The target was a bacterial polymerase beta nucleotidyltransferase domain-containing protein.

Target sequence: MASLDKVYKQIEVFARECDAEKVVLFGSRARGDNLPKSDIDIAVAGCRDFGRLSYLIEERLDTLLDVDVVNLDEPLSQQLLDEIARDGVILYEKI

Starting nanobody, numbered sequentially along the chain: QLQLVESGGGLVQPGGSLRLSCEASGSISSILVMAWYRQAPGKQRELVAWILSSGITNYADSVKGRFTISRDNAKNTVYLQMNSLRPEDTAIYYCAALGAEGGRFGWHWGKGTPVTVSS

All structures and binding effects here were computed rather than measured, and may be mistaken.

In the first trial, introducing L to K at position 52 of the binder was predicted to lower binding sharply. This CDR2 leucine had rested lightly against the target's L72, D73, E74 and L76, and with lysine the binder could not be placed reliably. A positive charge might seem to suit that acidic loop, but holding it beside the target's leucines may have cost too much. The starting design remained the parent, the best design so far and the base for further mutations.

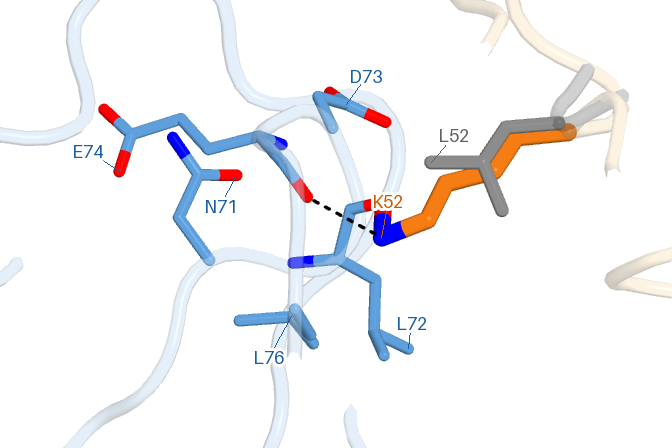
L to K at position 52, with the old side chain gray, the new one orange, and target residues N71, L72, D73, E74 and L76 blue. These views use one predicted model apiece and draw its polar contacts as dashes; the description keeps to bonds found in a majority of the models.

Predicted binding after L to H at position 52 was also greatly reduced. The leucine's light contacts again gave way to an uncertain complex. Histidine is shorter than lysine and mostly neutral, so the trouble probably went beyond charge, perhaps to shape.

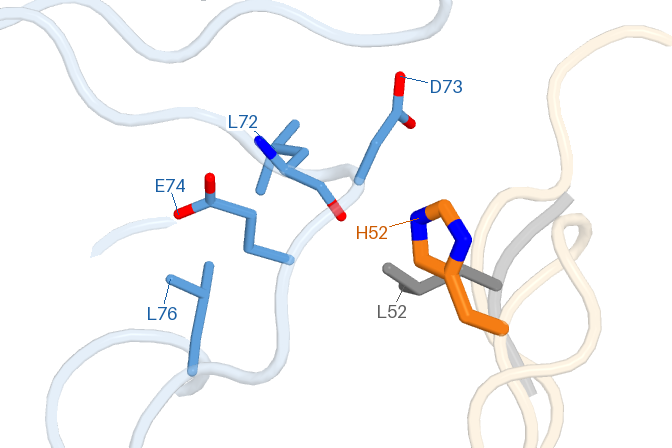
L to H at position 52, beside target L72, D73, E74 and L76.

With L to Y at position 52 and G to R at position 103, modelled binding went down. The binder's G103, in CDR3, had made a backbone-to-backbone hydrogen bond with target I90, and the variant had no dependable pose. Tyrosine may have crowded the target loop, or arginine may have restricted a backbone that needed glycine's freedom.

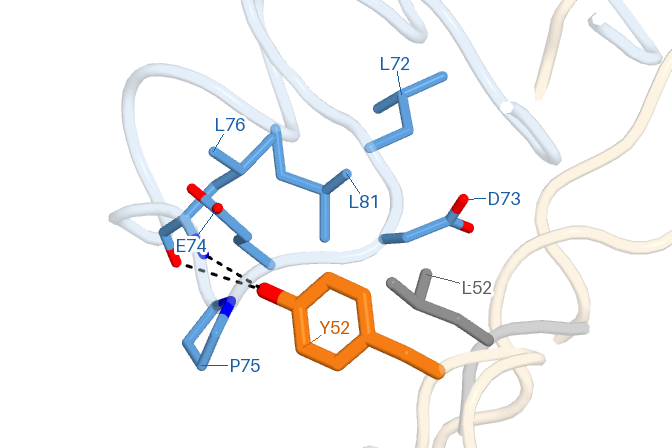
L to Y at position 52, near the target's L72 to L76 loop and L81.

The pair L to F at position 98 and W to Y at position 107 was predicted to come out far behind the parent. Both original CDR3 residues lay against target L81 and A85, with L98 also reaching I84 and W107 hydrogen bonding to D82. No convincing complex emerged, possibly because the new rings fitted this helix poorly.

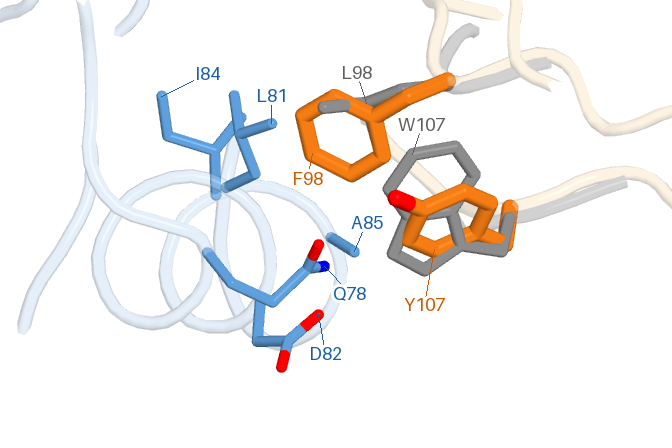
L to F at position 98 and W to Y at position 107, overlaid on the parent's pose by target L81, D82, I84 and A85.

Introducing F to W at position 105 and G to Y at position 106 was expected to weaken binding greatly. The binder's F105 had nestled among target V24, I84, G88, V89 and I90, while its G106 only grazed A85. The variant's position was unresolved, and either mutation could have added more bulk than this stretch of CDR3 could hold.

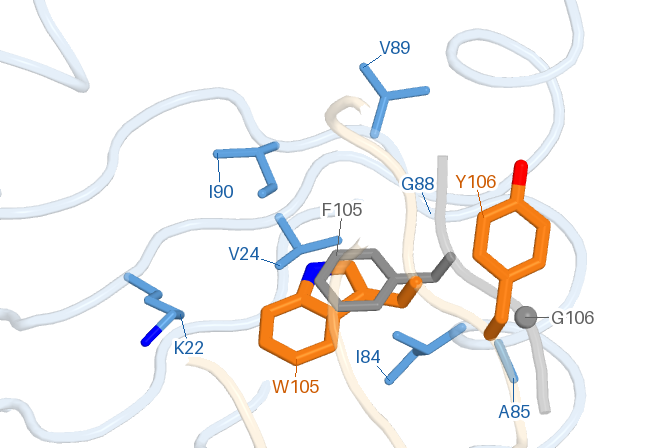
F to W at position 105 and G to Y at position 106, with target V24, I84, A85 and G88 to I90.

Computed binding after I to V at position 56 was essentially unchanged. The shorter CDR2 side chain still met target D73. Elsewhere, the binder's W50 gained contact with target L81 and its S54 formed a hydrogen bond to D73, but these brought no clear advantage, and the parent was kept.

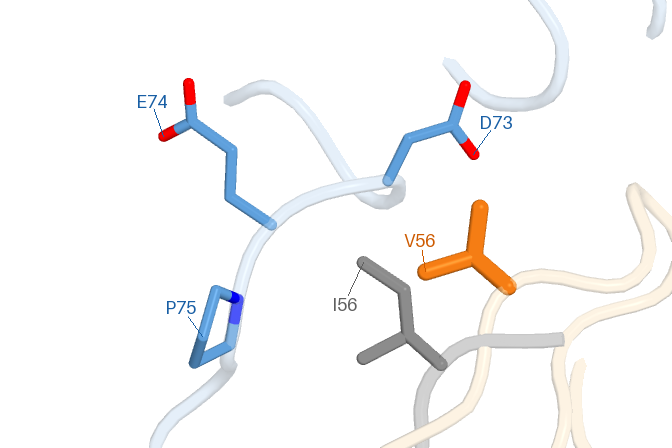
I to V at position 56, next to target D73, E74 and P75.

When V to W at position 33 was combined with G to M at position 106, predicted binding fell steeply. The binder's V33, in CDR1, had sat against target L81, and its G106 had brushed A85. With no trustworthy pose for the variant, crowding by either larger side chain was only a plausible guess.

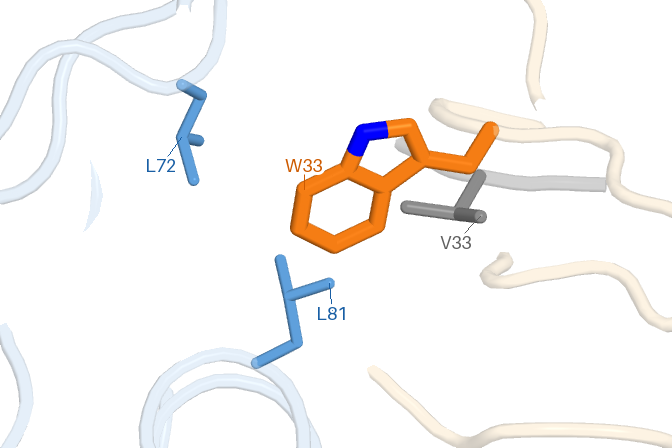
V to W at position 33, with target L72 and L81.

A variant with S to T at position 54 and W to Y at position 107 was expected to trail the parent. The binder's S54 had only skimmed target D73, whereas its W107 had both covered part of the helix and bonded to target D82. That made the lost tryptophan the likelier cause, although the mutations were not separated and the new contacts were uncertain.

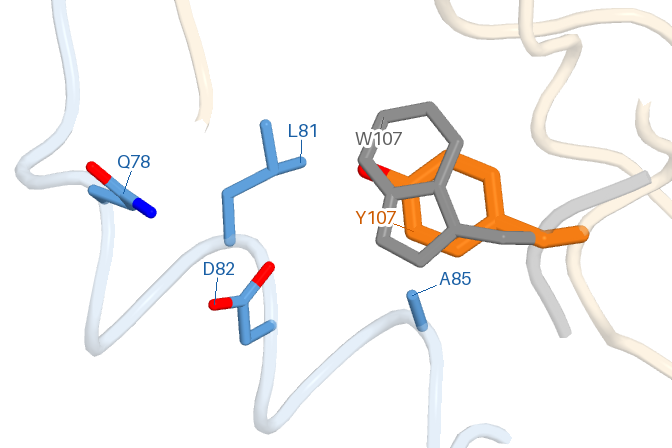
W to Y at position 107, facing target Q78, L81, D82 and A85.

Introducing I to L at position 56 and F to V at position 105 was predicted to leave binding about intact. The binder's L56 met target E74 and P75 in place of D73. Its V105 lost target I84, V89 and I90, but kept V24 and the backbone hydrogen bond to G88. Other contacts shifted too, with binder L47 replacing Y37 as the partner of target Q78. Such adjustments may have offset the missing ring, but the parent stayed.

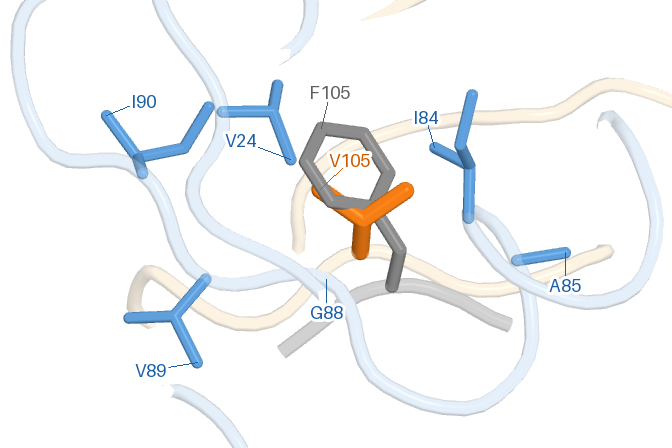
F to V at position 105, among target V24, I84, G88, V89 and I90.

Modelled binding after V to S at position 33 and R to Q at position 104 was much reduced. The original residues had leaned on target L81 and V89, respectively, and the variant could not be positioned with confidence. Serine would offer a leucine little nonpolar surface, though losing the arginine may also have mattered.

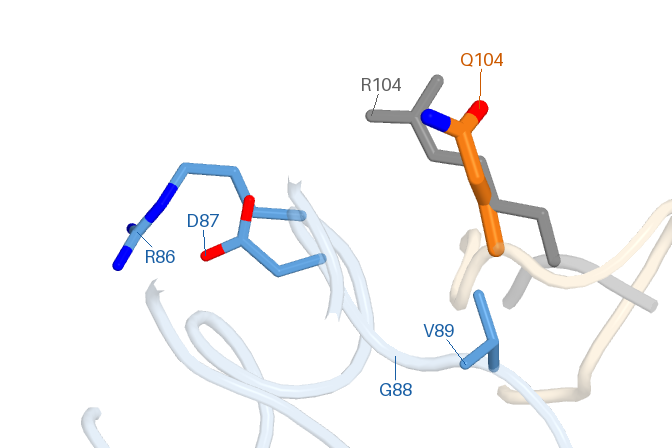
R to Q at position 104, overlaid on the parent's pose near target R86, D87, G88 and V89.

With L to Y at position 52 and W to F at position 107, computed binding dropped a long way, and no reliable complex was found. Phenylalanine could not reproduce the tryptophan's hydrogen bond to target D82, and tyrosine again put a ring beside the target's L72 and L76. Either could have been responsible.

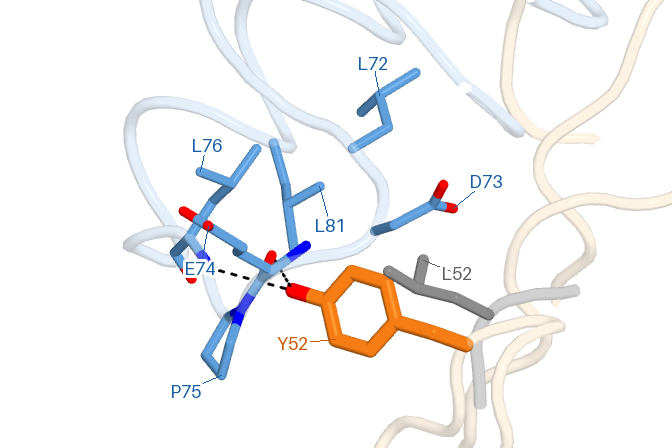
L to Y at position 52, with target L72, D73, E74, P75, L76 and L81.

The mutation L to T at position 52 was predicted to come out ahead of the parent. Threonine touched target L72 and L76 only lightly and no longer reached D73 or E74. The binder's W50 gained contact with target L81, its S54 bonded to D73, and its S29 made a backbone hydrogen bond to K22, while its S30 lost a bond to E93. A compact residue may have let CDR2 settle more comfortably, though the W50 and S54 contacts had appeared before without benefit. This variant became the parent.

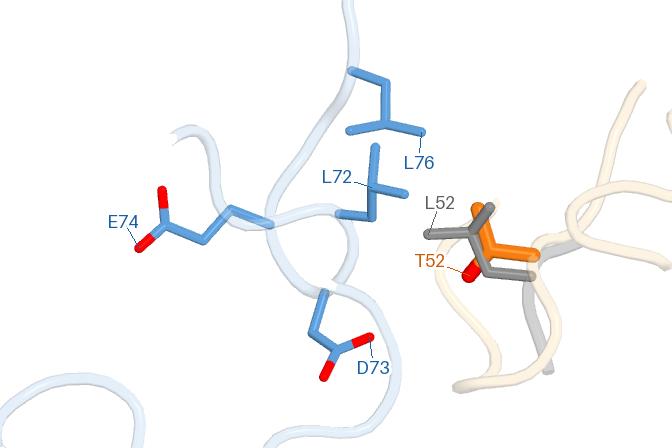
L to T at position 52, beside target L72, D73, E74 and L76.

Introducing L to Y at position 98 and G to Y at position 103 was expected to lower binding severely. The parent used these positions to meet the target's helix and the backbone of its I90, and the variant had no credible pose. As in earlier trials, enlarging them went badly, perhaps from crowding, but neither had been changed alone.

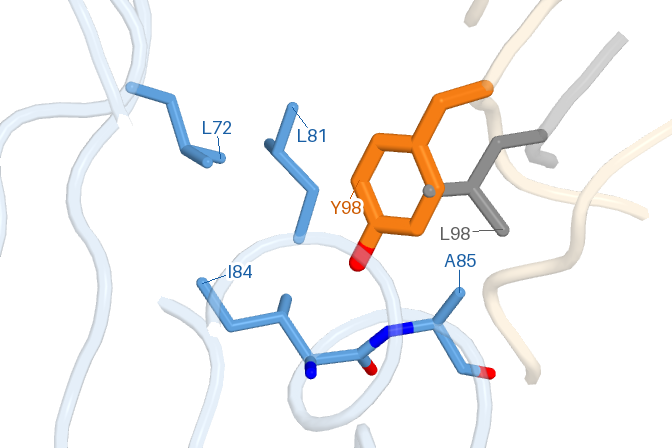
L to Y at position 98, near target L72, L81, I84 and A85.

Predicted binding after L to V at position 32 was about the same. The shorter CDR1 side chain kept target K22 but lost L72. The binder's W50 and N58 gained hydrogen bonds to the backbone of target L76, while CDR3 lost its backbone bonds to G88 and I90. Gains and losses apparently balanced, and the mutation was not kept.

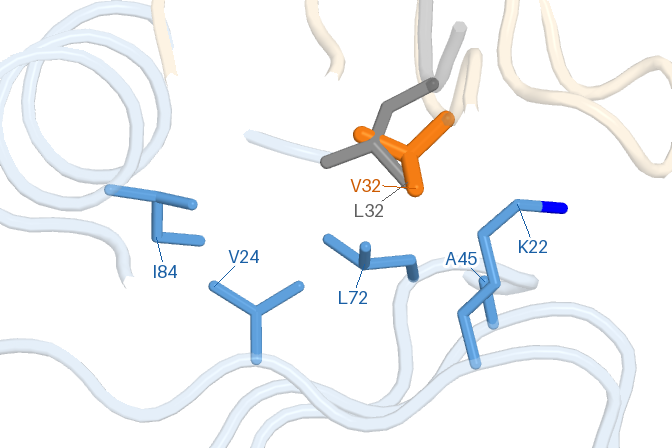
L to V at position 32, with target K22, V24, A45, L72 and I84.

When I to V at position 56 was tried again, now alongside T52, modelled binding stayed put. In this parent the isoleucine spanned target D73, E74 and P75, whereas valine reached only D73. The extra reach seemed to be worth little, and the parent was retained.

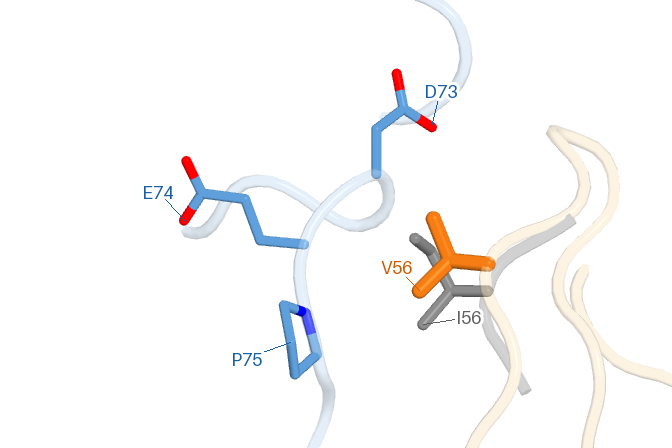
I to V at position 56, along target D73, E74 and P75.

Together, N to G at position 58 and F to Y at position 105 were predicted to outperform the parent. Glycine gave up a faint contact with target L76, against which the binder's T52 now sat more firmly. Tyrosine preserved the phenylalanine's contacts, including the backbone bond to target G88, with no new hydrogen bond seen for its hydroxyl. The contacts did not reveal which mutation helped, and both were carried forward.

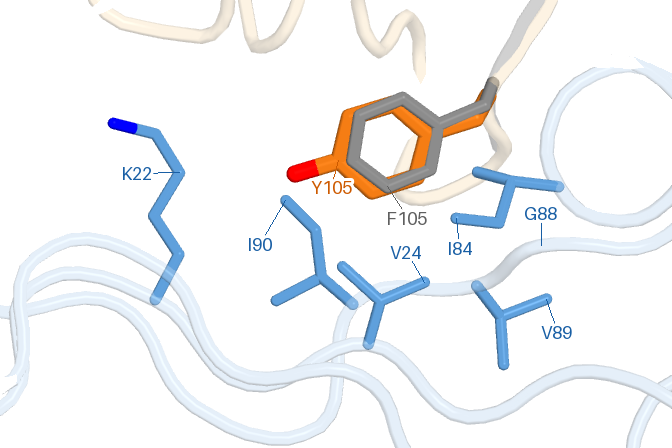
F to Y at position 105, among target K22, V24, I84, G88, V89 and I90.

Introducing I to W at position 31 and L to G at position 32 was predicted to cut binding heavily. The binder's I31 had just brushed target K22, and its L32 had rested on L72. Glycine removed that nonpolar side chain while tryptophan added bulk next door, either of which might explain why no well-defined complex emerged.

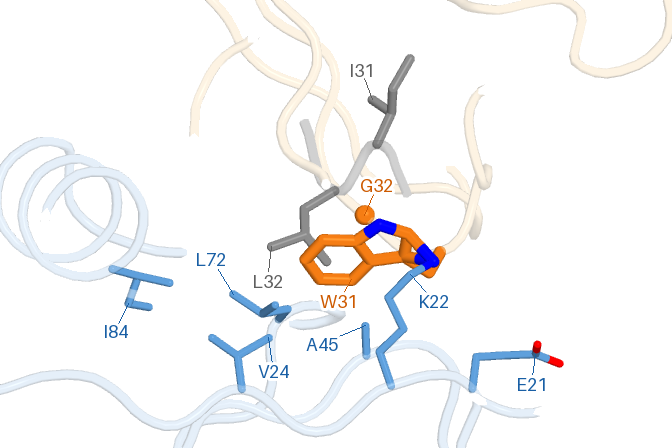
I to W at position 31 and L to G at position 32, near target E21, K22, V24 and L72.

Computed binding after I to T at position 28 and S to G at position 53 was improved. Neither position made a consistent contact with the target before or after, although the binder's L32 now reached target V24. The mutations may have acted indirectly through the shapes of CDR1 and CDR2, but the contacts left the cause open. Both entered the parent.

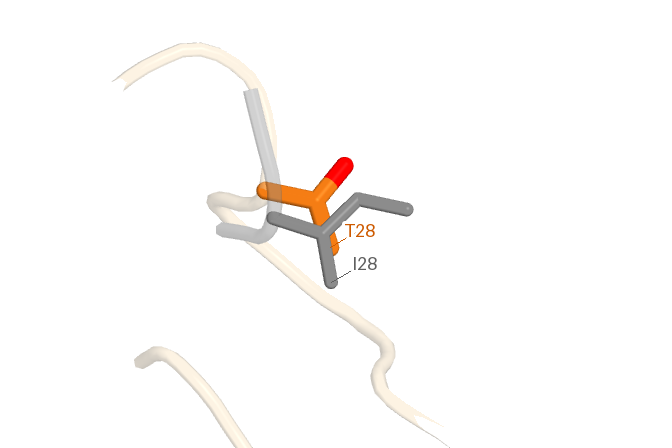
I to T at position 28, with no target residue close enough to be drawn.

With T to L at position 52 and Y to F at position 105, both returns to starting residues, predicted binding went down sharply. The binder's L52 pressed on target L76, and its F105 kept the backbone bond to G88 but lost V89. Binder R104 also lost target V89, and binder L32 lost target V24. The drop fitted the earlier preference for threonine at position 52, though the share owed to each reversal was unknown. Neither was kept.

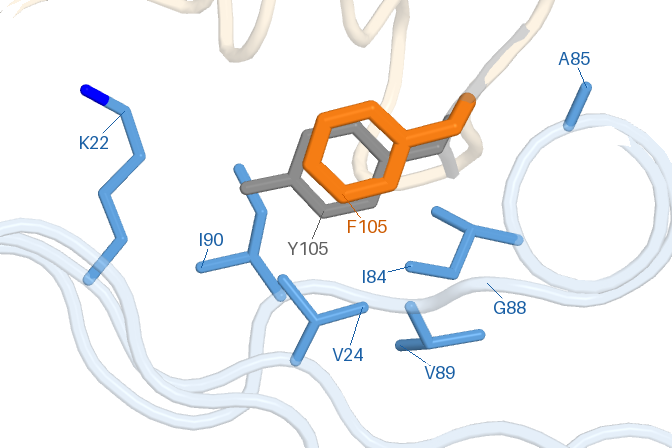
Y to F at position 105, with target V24, I84, G88, V89 and I90.

The best design overall carried T28, T52, G53, G58 and Y105, and was predicted to bind far better than the starting nanobody, with a confidently modelled interface.

Final sequence: QLQLVESGGGLVQPGGSLRLSCEASGSTSSILVMAWYRQAPGKQRELVAWITGSGITGYADSVKGRFTISRDNAKNTVYLQMNSLRPEDTAIYYCAALGAEGGRYGWHWGKGTPVTVSS

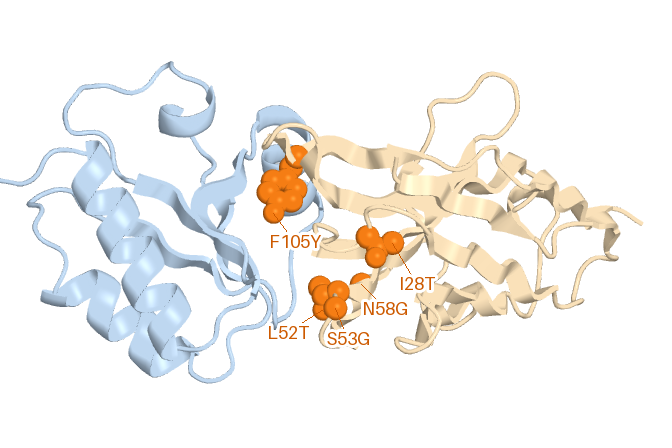
The final complex, with the target pale blue, the binder pale orange, and side chains that differ from the start as orange spheres.

The predictions favored a binder that combined nonpolar packing with backbone hydrogen bonds. In CDR3, G103 and Y105 paired with the backbones of target I90 and G88, the tyrosine lay against target V24, I84 and V89, and L98 and W107 met the helix around target A85. Tyrosine at position 105 belonged to the best combination, although valine was tolerated in one pairing. In CDR1, an aliphatic side chain suited position 32, where leucine bridged target K22, V24 and L72.

Along the target's L72 to L76 loop, the favored binder offered an aromatic W50, a hydrogen-bonding S54 and an aliphatic residue at position 56. The clearest single preference was for compact threonine at position 52, where lysine and histidine were each predicted to be very damaging. T28, G53 and G58 were favored only as members of pairs, and without steady target contacts of their own.

The predictions also argued against adding bulk at binder positions 31, 98, 103 and 106, putting tryptophan at 105, stripping the side chain from 32, or replacing V33, R104 or W107. Those warnings all came from paired mutations, so they marked risky changes without proving any one of them harmful.